The binder covers the face of a β-sheet, and the loops and helix at its edge, on a bacterial DUF503 domain-containing protein.

Target: MTIGLLEVKIKIDNSHSLKEKRMILRSLKERLRNKFNIAISEVGEQDKWQISQLCLVSVNTDKRFLNSLLCKIMEFIQNFPQIEVIDYHTEFI

The starting design is an 83-residue helical minibinder: NLAGFSPALKQRIFMPGLGAILKRRLKKRGLSKRYKPVYEDARRQARETIRENLGEVEEYIREEKDEELREALEEELEEYRRQ

All structures and binding outcomes here are computational predictions, and none has been measured in an experiment. Each step makes substitutions in the template, the best design so far, and is judged against it.

The first step puts valine in place of Asp41, in the binder's second helix. The aspartate forms a salt bridge with the target's Arg33, rests against Ala39 and hydrogen-bonds to the Ile40 backbone. The variant ranks about level, so the template stays. Valine only grazes the target, but the binder's Pro37, Val38 and Gln45 gain contacts, and Arg44 no longer sits near the like-charged Arg33, which may offset the lost bridge.

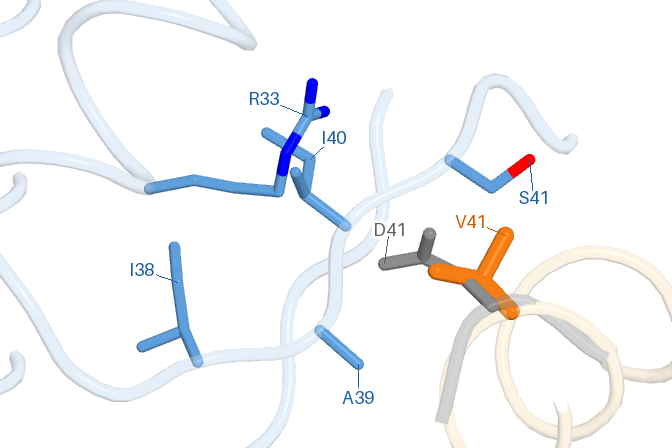
Valine in place of Asp41 near the target's Arg33 and Ile40, with the old side chain gray, the new one orange and target residues blue. Here and below, any dashes link polar atoms that lie close in one sampled model; the text counts only contacts that most of the models share.

Serine in place of the same Asp41 comes next. Predicted binding is again little changed. Serine keeps the hydrogen bond to the target's Ile40 backbone without the salt bridge, suggesting that aspartate's charge brings little net benefit.

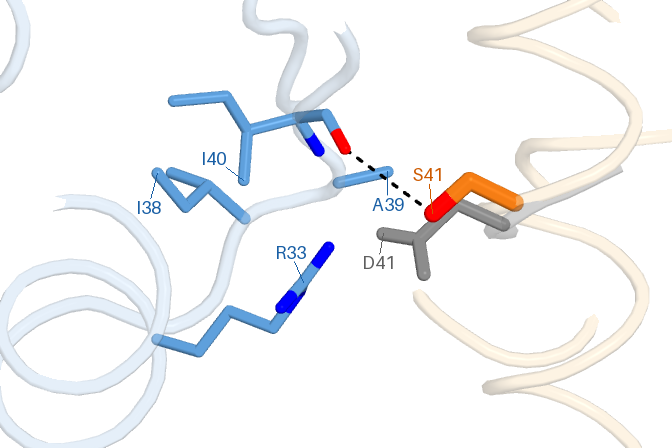
Serine in place of Asp41, with the target's Arg33 and Ile40.

Also in the second helix, tyrosine goes in place of Val38, which nestles against the target's Ala39, Ser41, Cys55 and Val57. This is predicted to impair binding severely and is dropped. Tyrosine meets the same residues, but the binder's Gln11, Leu18 and Asp41 lose contacts. The ring is probably too bulky to let the helices settle on the sheet.

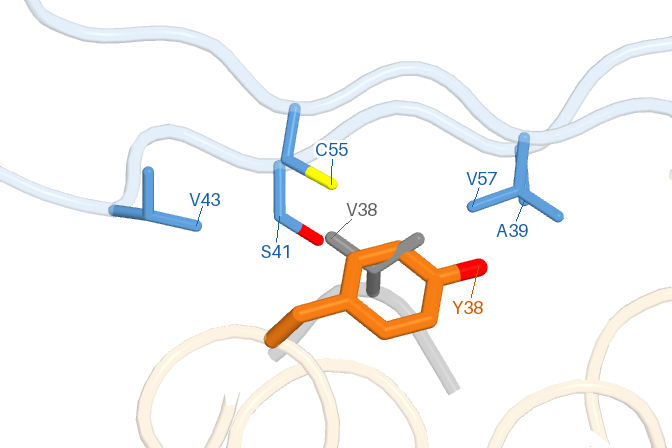
Tyrosine in place of Val38, among the target's Ala39, Ser41, Cys55 and Val57.

In the first helix, valine in place of Leu18 shortens a side chain lying across the target's Ile3, Val57, Ser58 and Val59. The ranking hardly moves, and leucine stays. Valine reaches only Val59, so the wider contact appears dispensable.

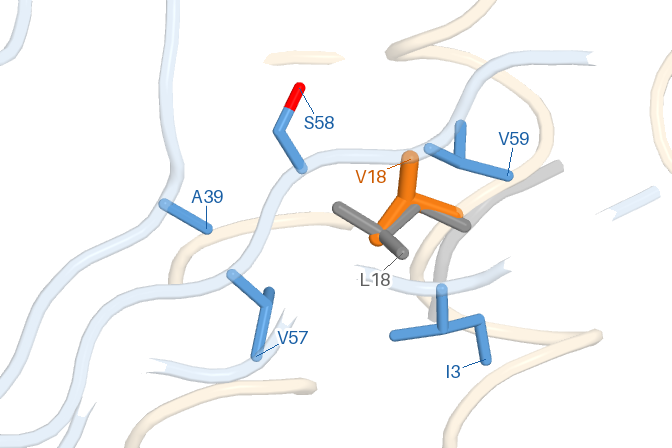
Valine in place of Leu18, facing the target's Ile3, Val57 and Val59.

The following step pairs valine in place of Ile21 with lysine in place of Arg25. Ile21 touches the target's Ile3, while Arg25 leans on Ile93 and hydrogen-bonds to the backbone of both Met1 and Ile93. The modeled interaction is about as strong as before, and neither substitution is kept. Valine still meets Ile3, and lysine lies against Ile3 and Ile93, perhaps making up for the missing hydrogen bonds.

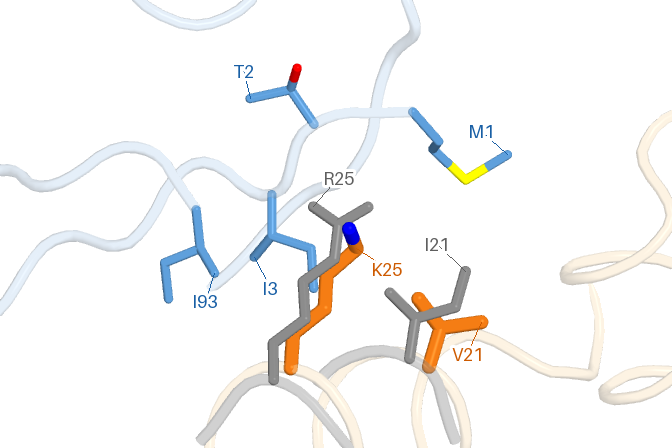
Valine in place of Ile21 and lysine in place of Arg25, near the target's Met1, Ile3 and Ile93.

Another pair is leucine in place of Ile21, at the target's Ile3, and glutamate in place of Asp41, the partner of its Arg33. This design is predicted to bind more tightly and becomes the template. Leucine keeps the Ile3 contact, and glutamate keeps only the salt bridge. The binder's Pro37, Val38 and Gln45 gain contacts, as they did with valine at 41 to no advantage. Glutamate's longer reach may allow both a good bridge and a well-seated helix, though this step cannot separate the substitutions.

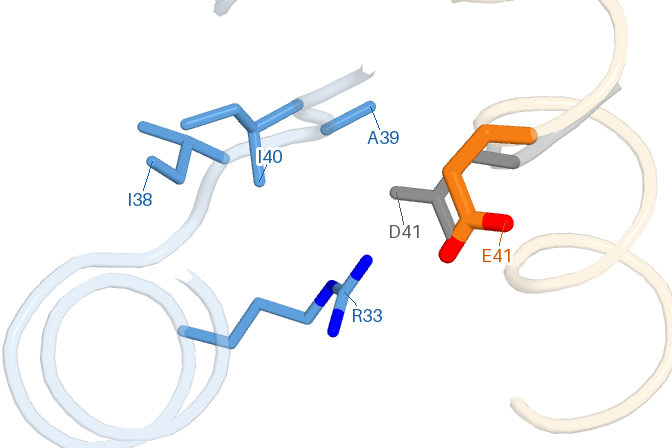
Glutamate in place of Asp41, beside the target's Arg33 and Ala39.

Lysine is then tried in place of Tyr35, whose ring covers the target's Leu5, Glu7 and Cys55 and whose hydroxyl bonds to Glu7. The modeled interaction gets weaker, so tyrosine remains. Lysine still touches Leu5 and Cys55 and forms a salt bridge with Glu7, but a flexible chain probably covers this patch less well than a ring.

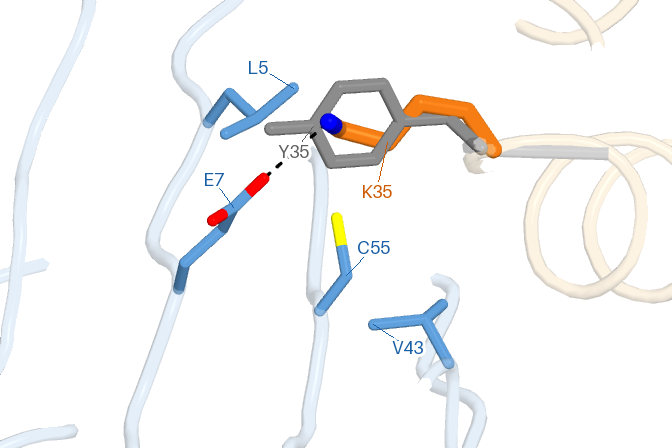
Lysine in place of Tyr35, with the target's Leu5, Glu7 and Cys55.

Asparagine in place of Arg12, which just brushes the target's Asn37, comes with valine in place of Arg25, which bonds to both ends of the target chain. The pair ranks worse and is set aside. Asn12 contacts Asn37 and bonds to the Val59 backbone, while the binder's Gln11 loses its hydrogen bonds. Val25 retains only the side-on contact with Ile93. Either substitution could be responsible.

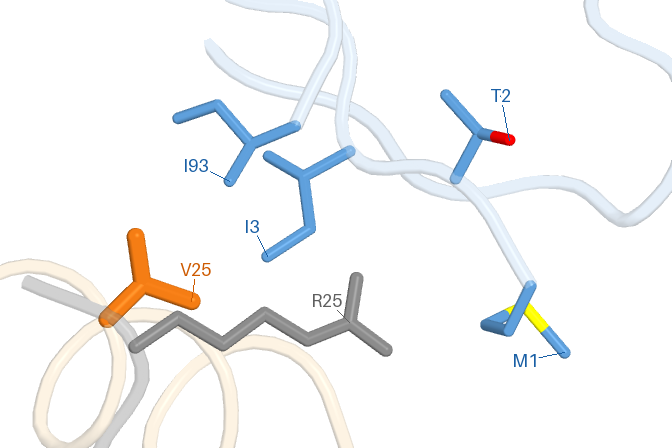
Valine in place of Arg25, near the target's Met1 and Ile93.

Methionine in place of Leu18 revisits the patch formed by the target's Ile3 and Val57 to Val59. The variant is predicted to bind more weakly and is discarded. Methionine loses Ile3, but so did valine without penalty, so that loss is a poor explanation. Its longer, more flexible chain may fit awkwardly.

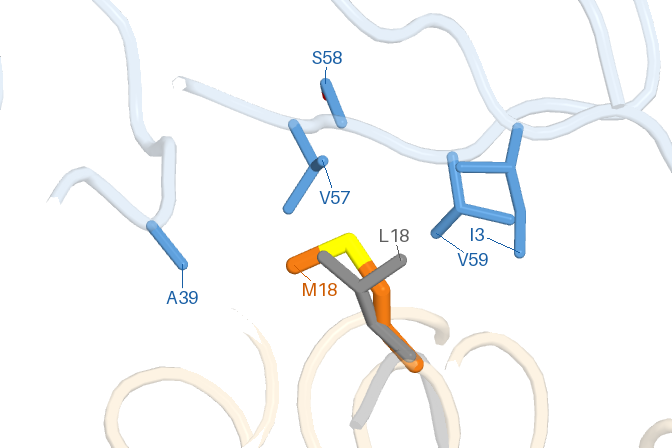
Methionine in place of Leu18, over the target's Ile3, Val57 and Val59.

One helical turn along, phenylalanine goes in place of Leu22, which touches the target's Ile3 and Val57. It ranks much the same, leaving the template unchanged. The ring also reaches Leu5 and Ile93, but the binder's Val38 and Gln45 each give up a contact, possibly cancelling the gain.

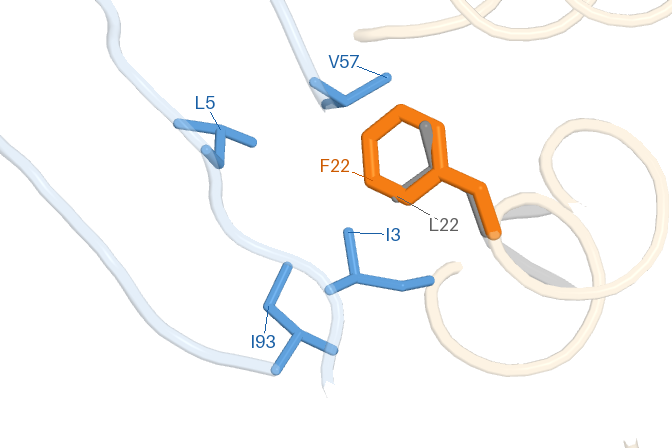
Phenylalanine in place of Leu22, among the target's Ile3, Leu5, Val57 and Ile93.

Lysine in place of Arg34 alters the residue that forms a salt bridge with the target's Glu7. No real change in binding is predicted, and arginine stays. Lysine makes the same bridge, so either positive side chain seems adequate.

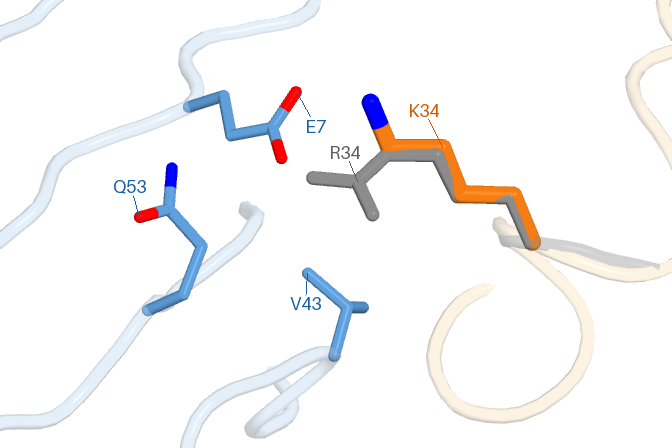
Lysine in place of Arg34, opposite the target's Glu7.

Tryptophan in place of Phe5 changes a binder loop residue with no lasting target contact. This is predicted to improve binding, and the variant becomes the template. Tryptophan makes no lasting contact either. The binder's Phe14 shifts from the target's Thr61 to Val59 and Gln11 loses hydrogen bonds, which does not explain the gain; the effect may be indirect.

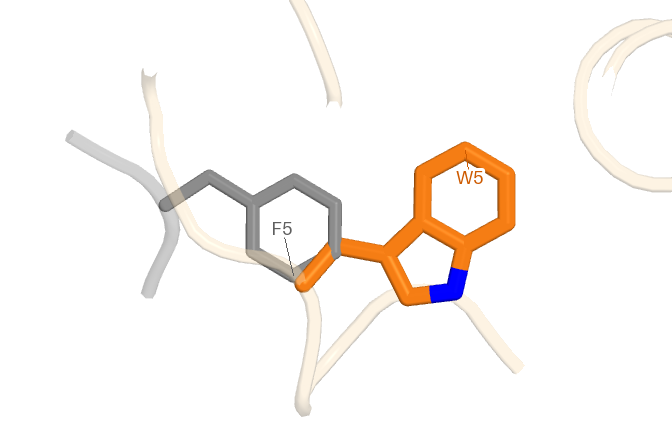
Tryptophan in place of Phe5, with the earlier binder overlaid on the new pose and no target residue near enough to show.

Aspartate then returns in place of Glu41, the partner of the target's Arg33. The design ranks worse, so glutamate is retained. Aspartate keeps the bridge and regains the bond to the Ile40 backbone, but the binder's Pro37 and Gln45 lose contacts. This single reversal supports glutamate's share in the earlier paired gain, plausibly through its extra length.

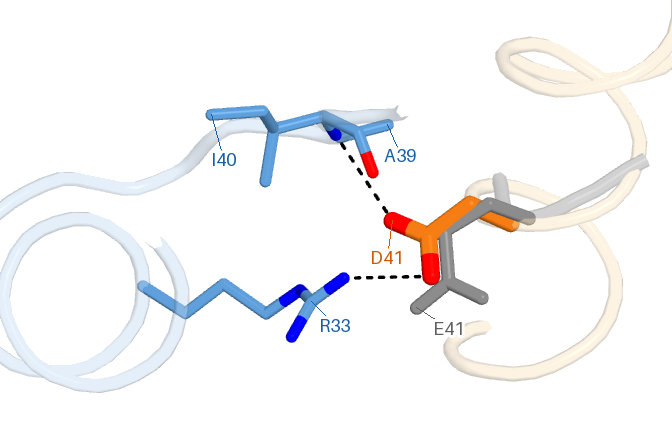
Aspartate in place of Glu41, with the target's Arg33 and Ile40.

A turn further along the second helix, isoleucine goes in place of Gln45, which rests on the target's Ala39. The modeled interaction gets much weaker, and the substitution is rejected. Isoleucine still touches Ala39, so the contacts offer no clear cause. A branched, nonpolar side chain may sit poorly beside the exposed backbone at the sheet's edge.

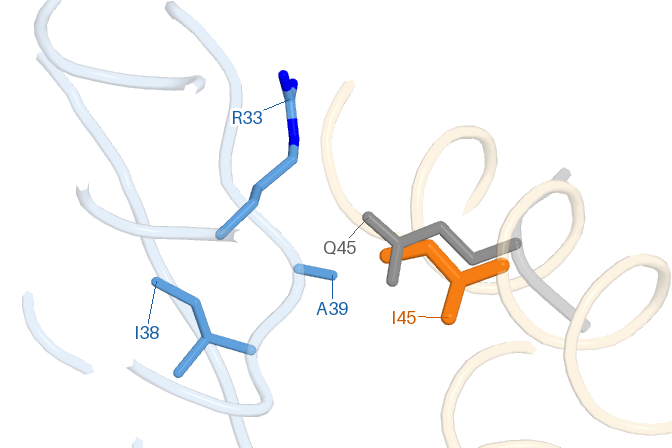
Isoleucine in place of Gln45, near the target's Ile38 and Ala39.

In the third helix, phenylalanine goes in place of Leu69, which touches the target's Met1. The result ranks better and becomes the template. The ring keeps that contact, while the binder's Gln11 picks up the target's Asn37, Met15 picks up Ile38, and Phe14 returns from Val59 to Thr61. An aromatic face may cover the methionine better and help seat the first helix.

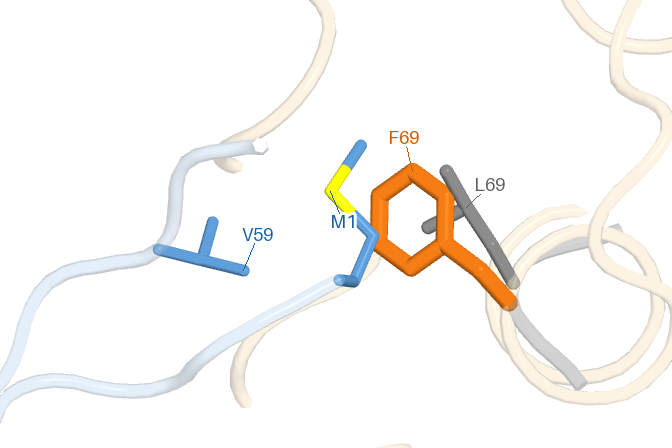
Phenylalanine in place of Leu69, with the target's Met1 and Val59.

Arginine in place of Lys28, which has no persistent target contact, is combined with lysine in place of Arg34, the partner of the target's Glu7. Predicted binding holds steady, and neither is adopted. Arg28 also makes no lasting contact and Lys34 preserves the bridge, as suits swaps that conserve charge.

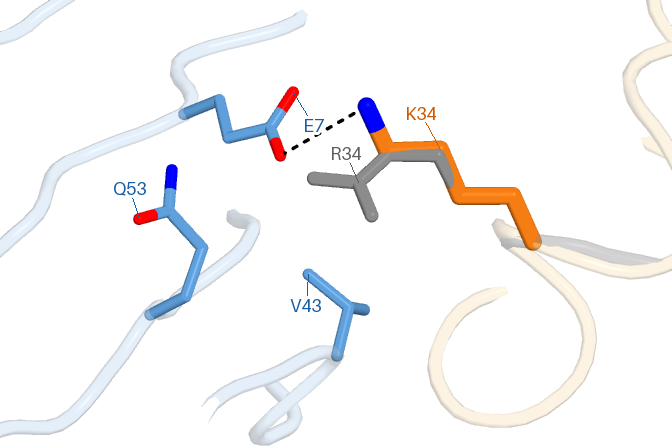
Lysine in place of Arg34, near the target's Glu7 and Gln53.

The best design overall carries Trp5, Leu21, Glu41 and Phe69. It ranks far better than the start, and its interface is predicted with confidence.

Final design: NLAGWSPALKQRIFMPGLGALLKRRLKKRGLSKRYKPVYEEARRQARETIRENLGEVEEYIREEKDEEFREALEEELEEYRRQ

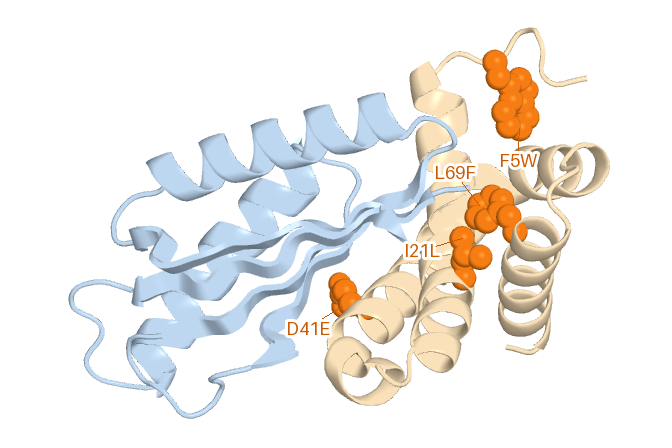
The final complex, with the target pale blue, the binder pale orange and the substituted side chains as orange spheres.

The predictions favor nonpolar coverage of the target's sheet, with charged partners around its rim. Binder positions 18, 21 and 22 cover the target's Ile3 and Val57, and leucine serves at each. Position 38 suits compact valine against Ala39 and Cys55, Tyr35 covers Leu5 while bonding to Glu7, and Phe69 joins Phe14 at Met1. Around the edge, the models favor glutamate at 41 for the target's Arg33 and glutamine at 45, and accept arginine or lysine at 34 for Glu7. Arg25 and Arg29 hold the target's chain ends and Glu91, while Gln11 and Met15 meet its Asn37, though none of these binder residues is tested alone. Tryptophan is preferred at 5 for unclear reasons. The predictions argue most strongly against tyrosine at 38 and isoleucine at 45, and also against lysine at 35, methionine at 18, shortening Glu41 to aspartate, and combining Asn12 with Val25.